# Reading a nanobody interface on flavodoxin, one mutation at a time

The target is a flavodoxin from Peptoniphilus, one of a family of small proteins that carry electrons using a bound flavin. The binder is a nanobody, a single antibody domain that reaches its target mainly through three loops, CDR1, CDR2 and CDR3.

Target, flavodoxin: MAKNILTAYFSASGNTEKMAKKIADFISCDIFKISPQEDYKSEDLDWRNENSRACLENKNPSTRPKIKNNVENFNSYDLILLGFPIWWHKAPLIINTFLESYDFSNKKIIYFMTDEGSVNLEVQENLKPSLKSNVKIEEGLLMQGPINEQELKNWLKKIGLIK

Starting binder, nanobody: QVQLVETGGGLVQAGGSLRLSCAASGNNIGRLILGWFRQAPGKQRELVAAIKGDDDTYYADSVKGRFTISRDNTKGSVYLQMNSLKPEDTAVYYCAAWGASSGVGQPDYWGRGTQVTVSS

Predicted starting complex, target first:
């Protein structure tokens, strides 16, 4: 079991959750679901409604959706695999809440993403301000469309987390 | 890069029909939200219709029941079928694509537009 690795993720529609669970299973590491204090319902994610919760959050990038749970023994982890869907070229703002909730000094973050085909991603630019400048944060796998298990395994081998 | 080219504009009498076409090409084009905006002289550009995937659609209230958006990903085309046209539909119509698949905010890519004129 990889005791020093945490797979943490936010998922609204379930795709990121499927990917995160597969990663944690392949590595045999701890997993943490970043759970919003107020769950996102289907109507909150309605791409057609400019007044939906997700659209309003996108319009107010200083928003920090609250998280209702905590990582136990956060300091024990050296590597955080951080998963999220892509919303408007970026991570959802709850990821900024997560990054601002813990001290990531001396830890490495590799993020992985689920998406339906967005272009011109701005993830690094939007996450770095929530971290101290010396924190290592690195782009990992972007999974576009259905979860591809072989692509996921190949990535994990490439970054040295499975054989 | 996404590229969008509109065709099919023209002059039509009130009550008539017109079909606009947009040739769309680029990375991930079949996964992007595509749509049509229009701009009448002196007015702001407004969203008319948008489509995500094959059949997940949006229509402005002013065109519901009269306009139909569709796409053919094998041809890379997006269409706007406009029926029961009114003089108020007179505008330049723009094909547009959103670079993010999560909402109808500002499109990232625009065509040059095609003129539709509906006469009384």
């Amino acid at each position: 079991m990889a005791k020093n690795i945490l797979t943490a993720y936010f998922s609204a529609s379930g795709n990121t959750e499927k990917m995160a669970k597969k990663i944690a299973d392949f590595i045999s590491c701890d997993i943490f679901k970043i759970s919003p204090q107020e769950d996102y319902k289907s109507e909150d994610l309605d791409w057609r409604n400019e007044n939906s919760r997700a659209c309003l959050e996108n319009k107010n990038p200083s928003t920090r959706p609250k998280i209702k749970n905590n990582v136990e023994n956060f300091n024990s982890y050296d590597l955080i695999l951080l998963g999220f869907p892509i919303w408007w070229h970026k991570a959802p703002l709850i990821i900024n809440t997560f990054l601002e909730s813990y001290d990531f000094s001396n830890k490495k973050i590799i993020y992985f993403m689920t998406d339906e085909g967005s272009v011109n991603l701005e993830v690094q630019e939007n996450l770095k301000p929530s971290l101290k400048s010396n924190v290592k944060i690195e782009e990992g796998l972007l999974m576009q469309g259905p979860i591809n298990e072989q692509e996921l395994k190949n990535w994990l081998k490439k970054i040295g987390l499975i054989k | 890069q996404v590229q969008l080219v509109e065709t099919g504009g023209g002059l039509v009498q009130a009550g008539g029909s017109l079909r606009l076409s947009c040739a769309a090409s680029g990375n991930n084009i079949g996964r992007l939200i595509l749509g049509w905006f229009r701009q009448a002289p002196g007015k702001q550009r407004e969203l008319v219709a948008a489509i995500k995937g094959d059949d997940d659609t949006y229509y402005a209230d002013s065109v519901k029941g009269r306009f139909t958006i569709s796409r053919d990903n094998t041809k890379g085309s997006v269409y706007l079928q406009m029926n029961s046209l009114k003089p108020e539909d007179t505008a330049v119509y723009y094909c547009a694509a959103w670079g993010a698949s999560s909402g109808v905010g500002q499109p990232d890519y625009w065509g040059r537009g095609t003129q539709v004129t509906v006469s009384s």

Residues are numbered sequentially along each chain, not by an antibody scheme. Everything here is computed: the structures are models, and each verdict rests on how a model rates the interface, not on a laboratory measurement.

## The site on the target

The site is built mostly from loops. Trp47 and Arg48 form one part, Ile86, Trp87, Trp88 and His89 a second, and the stretch from Asp115 to Glu122 a third, with Gly145 and Pro146 at the edge. It offers large aromatic surfaces, exposed backbone and several acidic side chains. The starting binder has no reliably modelled placement on this site, so its own contacts cannot be read. Each mutant below is compared with the parent, meaning the best design so far.

## CDR3, with one position in CDR1

Applied to the parent, I33L/D108N is predicted to disfavor binding. Ile33 lies in CDR1 and Asp108 late in CDR3. Leucine keeps position 33 greasy, while asparagine removes the negative charge at 108. That lost charge may matter, but the two mutations are not separated, and neither model places the loops well enough to show contacts. The parent stays.

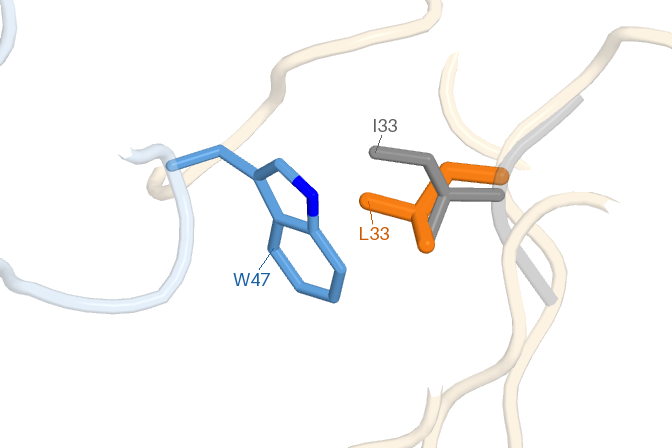
Close-up of I33L, with the old side chain in gray, the new one in orange and the target's Trp47 in blue. Only one of the repeated predictions is pictured each time, with dashes for its possible hydrogen bonds; some don't hold up in repeat predictions, and the text doesn't count them.

Bearing the S101D/D108S substitutions, the binder is predicted to bind the target less strongly. Both positions are in CDR3, and together the mutations move a negative charge from 108 to 101. The loop may not tolerate that move, though no dependable contacts exist before or after to test the idea. The parent is again kept.

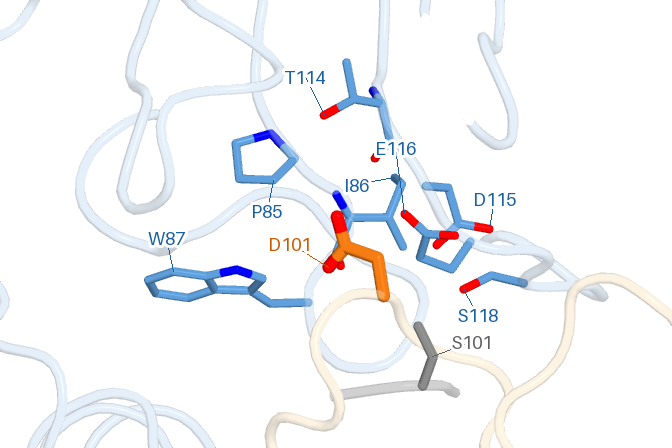
Close-up of S101D with the target's Pro85, Ile86, Trp87, Thr114, Asp115, Glu116 and Ser118.

For the G99L mutant, the predicted binding affinity declines. Position 99 is near the start of CDR3, where glycine has no side chain and leucine adds a bulky, greasy one. The added bulk probably suits the loop poorly, but the models give no trustworthy contacts to confirm it. Gly99 remains in the parent.

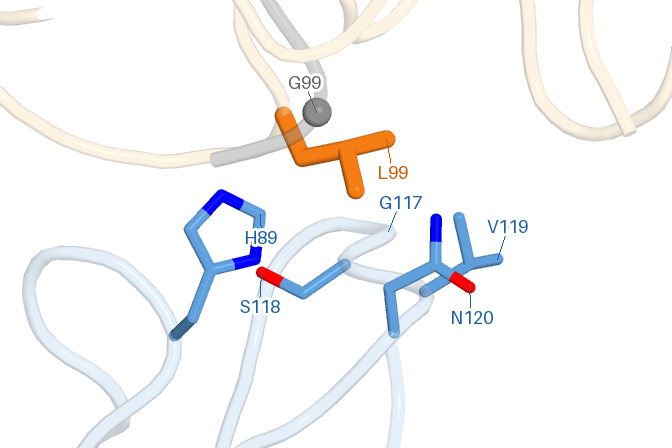
Close-up of G99L with the target's His89, Gly117, Ser118, Val119 and Asn120.

Introduced into the binder, Q106R gives a predicted affinity that is compromised. This CDR3 mutation swaps a neutral polar side chain for a longer, positive one. The site has acidic residues that could attract it, yet no partner can be identified in either model. A positive charge alone is apparently not enough in this parent, which goes forward unchanged.

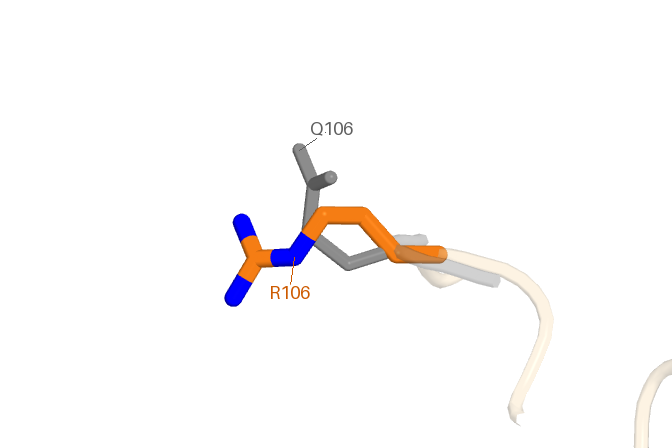
Close-up of Q106R, with no target residue close enough to be drawn.

Applied to the parent, Y109D is predicted to disfavor binding. Tyr109 sits at the end of CDR3. Aspartate removes its aromatic ring and adds a negative charge, probably a poor exchange at a site that already carries acids. The contacts themselves are unresolved on both sides of the change, and Tyr109 stays.

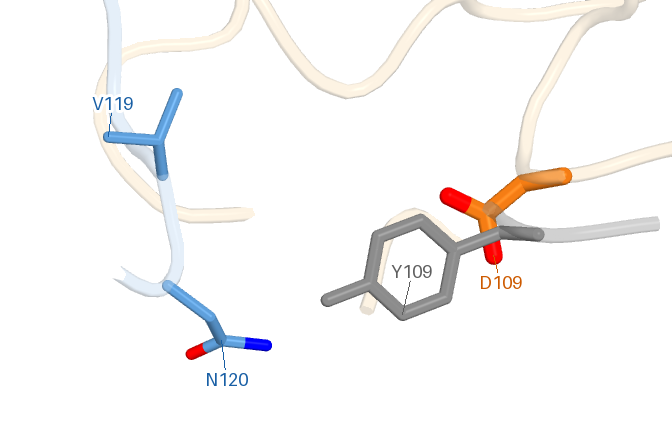
Close-up of Y109D with the target's Val119 and Asn120.

Bearing the A100T/D108S substitutions, the binder is predicted to bind the target less strongly. In CDR3, threonine is larger and more polar than Ala100, and serine lacks the charge of Asp108. Either change could contribute, but the pair does not say which, and the models supply no usable contacts. The parent is still the starting design.

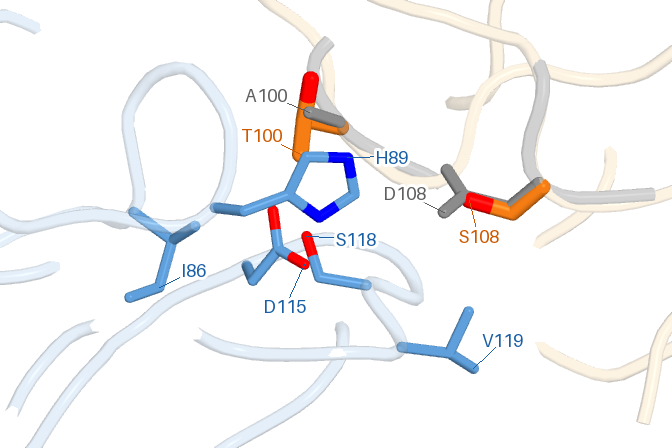
Close-up of A100T and D108S, the old binder laid onto the new pose, with the target's Ile86, His89, Asp115, Ser118 and Val119.

## CDR2 and the middle of CDR3

For the D54V/G105D mutant, the predicted binding affinity improves. Val54, in CDR2, makes no lasting contact with the target, while Asp105, in CDR3, just brushes the target's Trp88. A contact that slight hardly accounts for the gain, and the pair leaves the credit undivided. With both mutations aboard, this mutant becomes the parent.

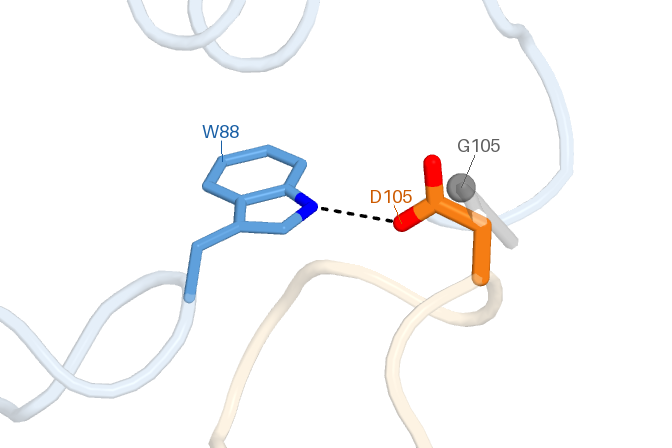
Close-up of G105D with the target's Trp88.

Introduced into the binder, I51F gives a predicted affinity that is severely compromised. Ile51 is in CDR2, where it only grazes the target's Trp47. With phenylalanine there, the model no longer settles on a dependable placement. The larger ring may be too big for this position, since the small contact lost seems unlikely to explain so large a drop. Ile51 is retained.

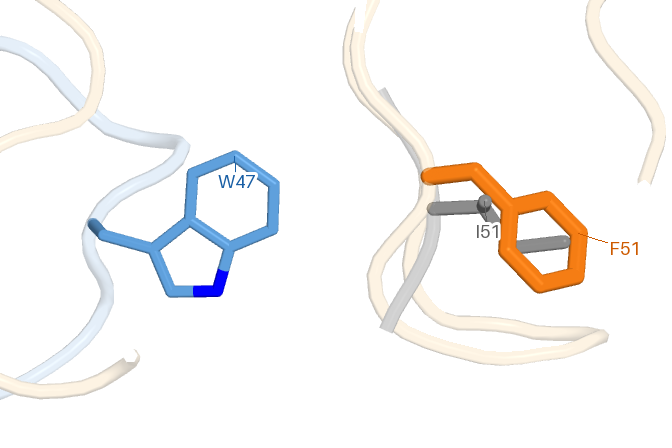
Close-up of I51F with the target's Trp47.

Applied to the parent, S102T/D105N is predicted to disfavor binding strongly. In the parent, Ser102 lightly touches the target's Leu45, Trp87 and Trp88, and Asp105 lightly touches Trp88. Neither contact can be trusted in the mutant. Threonine adds bulk and asparagine removes a charge; either might disturb this part of CDR3, and the pair cannot tell them apart. The parent is unchanged.

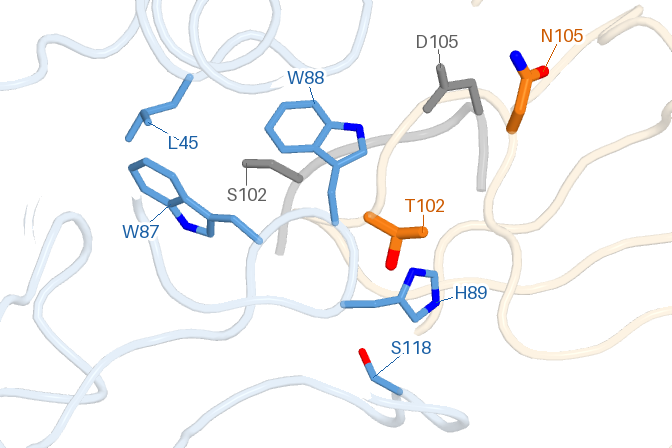
Close-up of S102T and D105N, the variant laid onto the earlier design's pose, with the target's Leu45, Trp87, Trp88, His89 and Ser118.

## The base and tip of CDR3

Bearing the W98F substitution, the binder is predicted to bind the target more strongly. Position 98 is at the base of CDR3, and neither the old ring nor the new one holds a lasting contact with the target. What appears is farther along the loop: a hydrogen bond between the backbones of Gly103 and the target's Trp88. The smaller aromatic ring may let CDR3 settle differently, an indirect effect. Phe98 joins the parent.

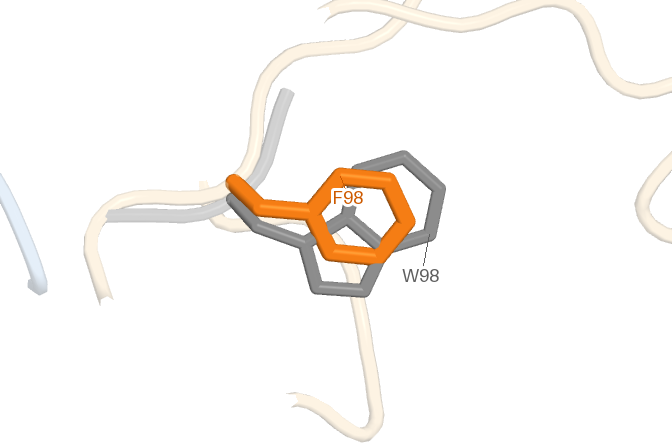
Close-up of W98F, with no target residue close enough to be drawn.

For the G103L/Y109I mutant, the predicted binding affinity declines sharply. In the parent, Gly103 has its backbone hydrogen bond to Trp88, while the side chain of Tyr109 hydrogen-bonds to the backbone of the target's Gly117 and lies against Val119. The mutant has no reliable placement. Isoleucine is greasy but cannot replace tyrosine's hydroxyl, a likely part of the loss; the effect of leucine at 103 is not isolated. The parent holds its place.

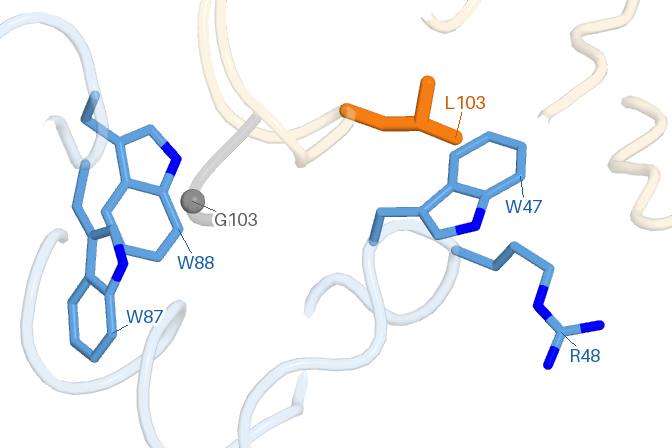
Close-up of G103L, the variant laid onto the earlier design's pose, with the target's Trp47, Arg48, Trp87 and Trp88.

Introduced into the binder, D105E/Y109M gives a predicted affinity that is severely compromised. Asp105 rests against the target's Trp88 in the parent, and Tyr109 makes its contacts with Gly117 and Val119. No dependable version of either survives. Glutamate keeps the charge on a longer side chain, whereas methionine lacks both ring and hydroxyl, so the change at 109 may well contribute. Neither mutation is carried forward.

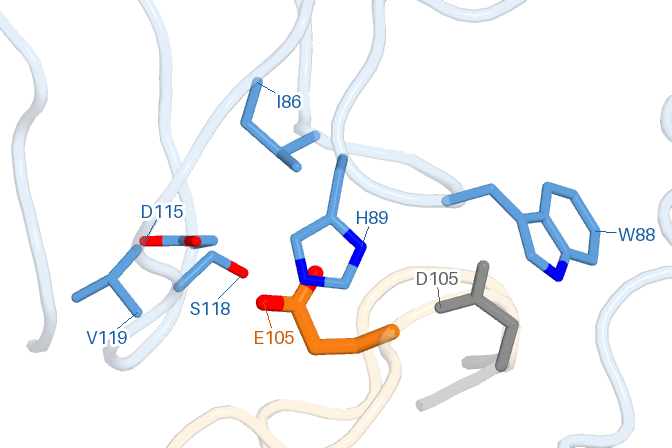
Close-up of D105E, the variant laid onto the earlier design's pose, with the target's Ile86, Trp88, His89, Asp115, Ser118 and Val119.

Applied to the parent, G99P/Q106R is predicted to favor binding. Gly99 trades backbone hydrogen bonds with the target's Glu116, Gly117 and Ser118 for packing by proline against the same three residues. Gln106 only skims His89, whereas Arg106 lies against His89 and hydrogen-bonds to it, to the backbone of Val119 and Asn120, and forms a salt bridge with Glu122.

Elsewhere, Ala100 now packs against Trp47, and Ser101 gains hydrogen bonds to the backbone of Ile86 and Trp88. In exchange, Asn28 loses a hydrogen bond to the backbone of Gln144, and Arg31 loses its packing against Glu116 and Gly145. Opposite charges at 106 and Glu122 plausibly help, but the pair shares the credit. Pro99 and Arg106 enter the parent.

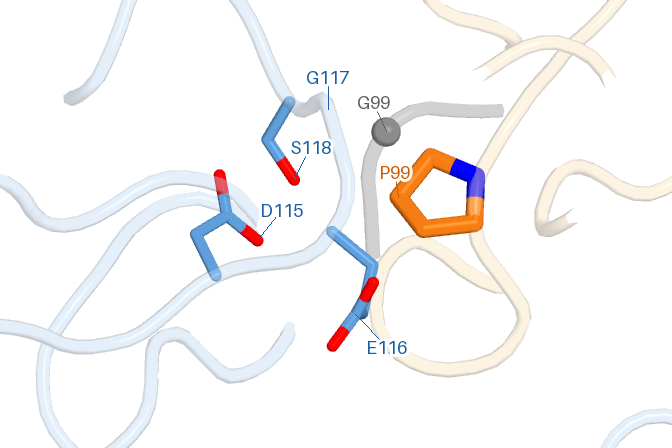
Close-up of G99P with the target's Asp115, Glu116, Gly117 and Ser118.

## Around Trp47, Glu116 and Arg48

Bearing the A50V/Y109Q substitutions, the binder is predicted to bind the target far less strongly. Ala50, in CDR2, packs against the target's Trp47, and Tyr109 keeps its hold on Gly117 and Val119. The mutant's contacts are not dependable. Glutamine is polar but has no aromatic ring, which may be part of the cost; valine's extra bulk at 50 may be another. The parent continues.

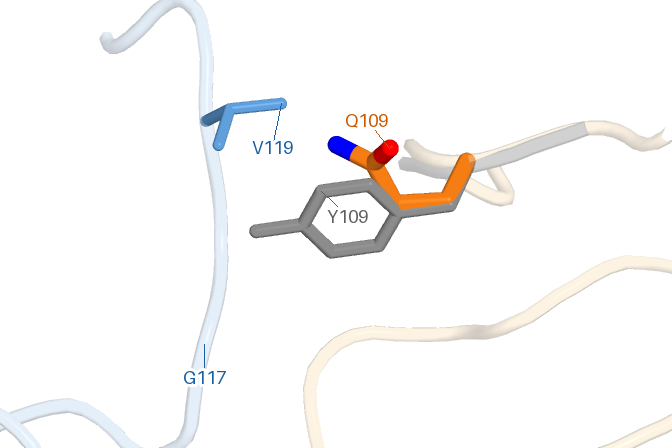
Close-up of Y109Q, the variant laid onto the earlier design's pose, with the target's Gly117 and Val119.

For the P99L mutant, the predicted binding affinity declines sharply. Pro99 packs against the target's Glu116, Gly117 and Ser118, and with leucine the model loses any reliable placement. Leucine is also greasy, so greasiness alone is not what this position needs; its bulkier, more flexible side chain is probably a poor fit. Pro99 stays.

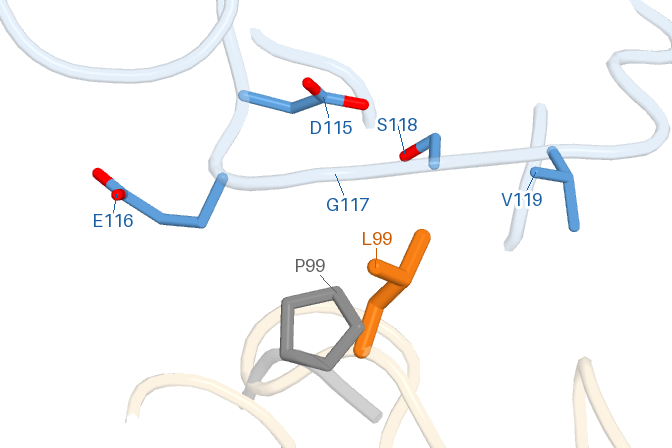
Close-up of P99L with the target's Asp115, Glu116, Gly117, Ser118 and Val119.

Introduced into the binder, R31P/A100V gives a predicted affinity that is severely compromised. Arg31, in CDR1, forms a salt bridge with the target's Glu116; proline has no charge and merely grazes that residue. Val100 still packs against Trp47, as Ala100 does. The lost salt bridge is the clearest visible change and a likely contributor, though valine's share is unknown. The parent keeps Arg31 and Ala100.

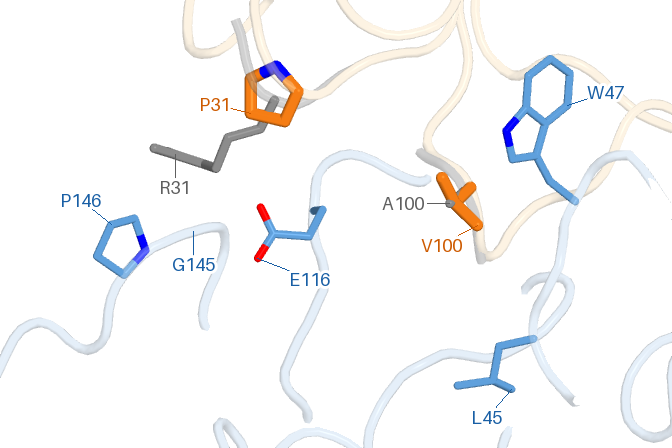
Close-up of R31P and A100V with the target's Leu45, Trp47, Glu116, Gly145 and Pro146.

Applied to the parent, R31H/Y109T is predicted to disfavor binding strongly. The parent's Arg31 pairs with Glu116, and its Tyr109 engages Gly117 and Val119; the mutant shows neither dependably. Histidine is a weaker base than arginine, and threonine has a hydroxyl but no ring. Both losses could matter, and they are not separated. Neither mutation is kept.

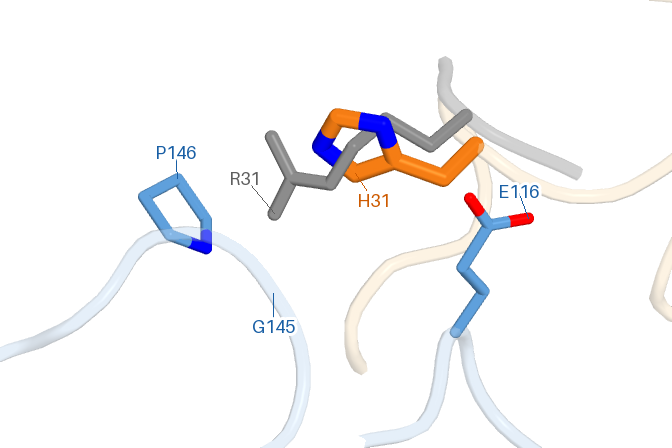
Close-up of R31H with the target's Glu116, Gly145 and Pro146.

Bearing the D56I substitution, the binder is predicted to bind the target with about the same strength. Asp56, in CDR2, forms a salt bridge with the target's Arg48, while Ile56 packs against that same residue. Packing may roughly make up for the lost charge pair. With no clear gain, the parent retains Asp56.

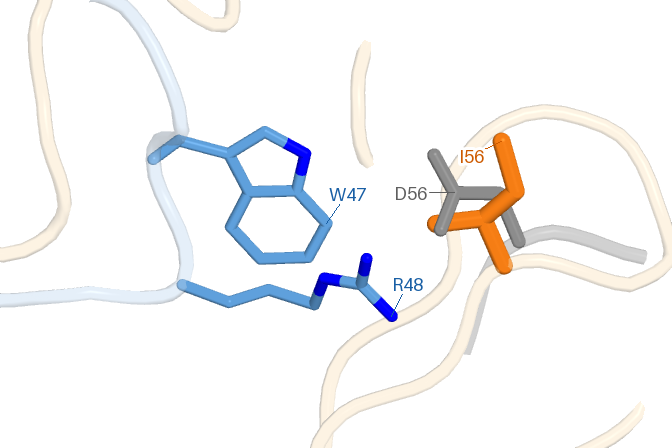
Close-up of D56I with the target's Trp47 and Arg48.

## The best design

The best design is the last parent, which carries D54V, W98F, G99P, G105D and Q106R. It is predicted to bind far more strongly than the starting binder, with moderate confidence in its modelled interface.

Best binder, nanobody: QVQLVETGGGLVQAGGSLRLSCAASGNNIGRLILGWFRQAPGKQRELVAAIKGVDDTYYADSVKGRFTISRDNTKGSVYLQMNSLKPEDTAVYYCAAFPASSGVDRPDYWGRGTQVTVSS

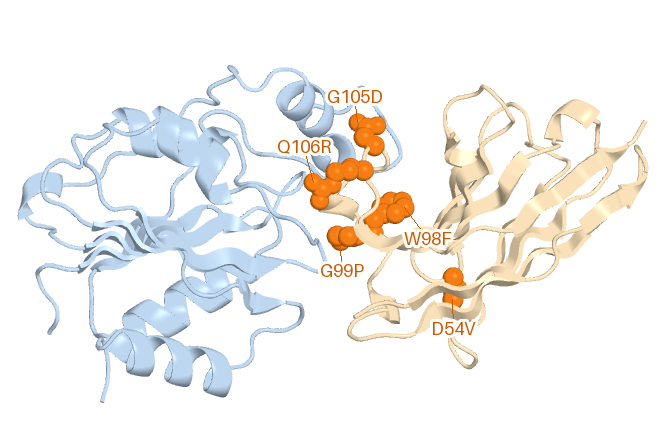
The whole complex, with the target in pale blue, the binder in pale orange and the side chains that differ from the start as orange spheres.

## What this target wants from a binder

The predictions favor a CDR3 that lies along the target's 86 to 89 and 116 to 122 stretches, while CDR2 covers Trp47. Tyrosine at 109 is the most consistent demand: aspartate, isoleucine, methionine, glutamine and threonine all accompany predicted losses, though only aspartate was tried alone. An aromatic ring with a hydroxyl appears to suit Gly117 and Val119.

At 99, the predictions favor compact proline and argue against leucine, which loses on its own whether it replaces glycine or proline. Arginine at 106 can reach His89 and Glu122, but its value seems to depend on context: alone in the starting binder it is unfavorable, and it joins a gain only alongside Pro99 in a later parent. Phenylalanine at 98 is favored over tryptophan without touching the target steadily, a reminder that a loop's support can matter too.

Arginine at 31 suits the acidic Glu116, and aspartate at 108 is worth keeping, since it reaches His89 and Val119 in the best design. Replacements at both positions accompany losses, but always in pairs. The same caution applies to keeping Ala50, Ala100 and Gly103 small, and to keeping Ser101, Ser102 and Asp105. Phenylalanine at 51 is best avoided, while 56 looks tolerant, accepting either a charge or a greasy side chain beside Arg48.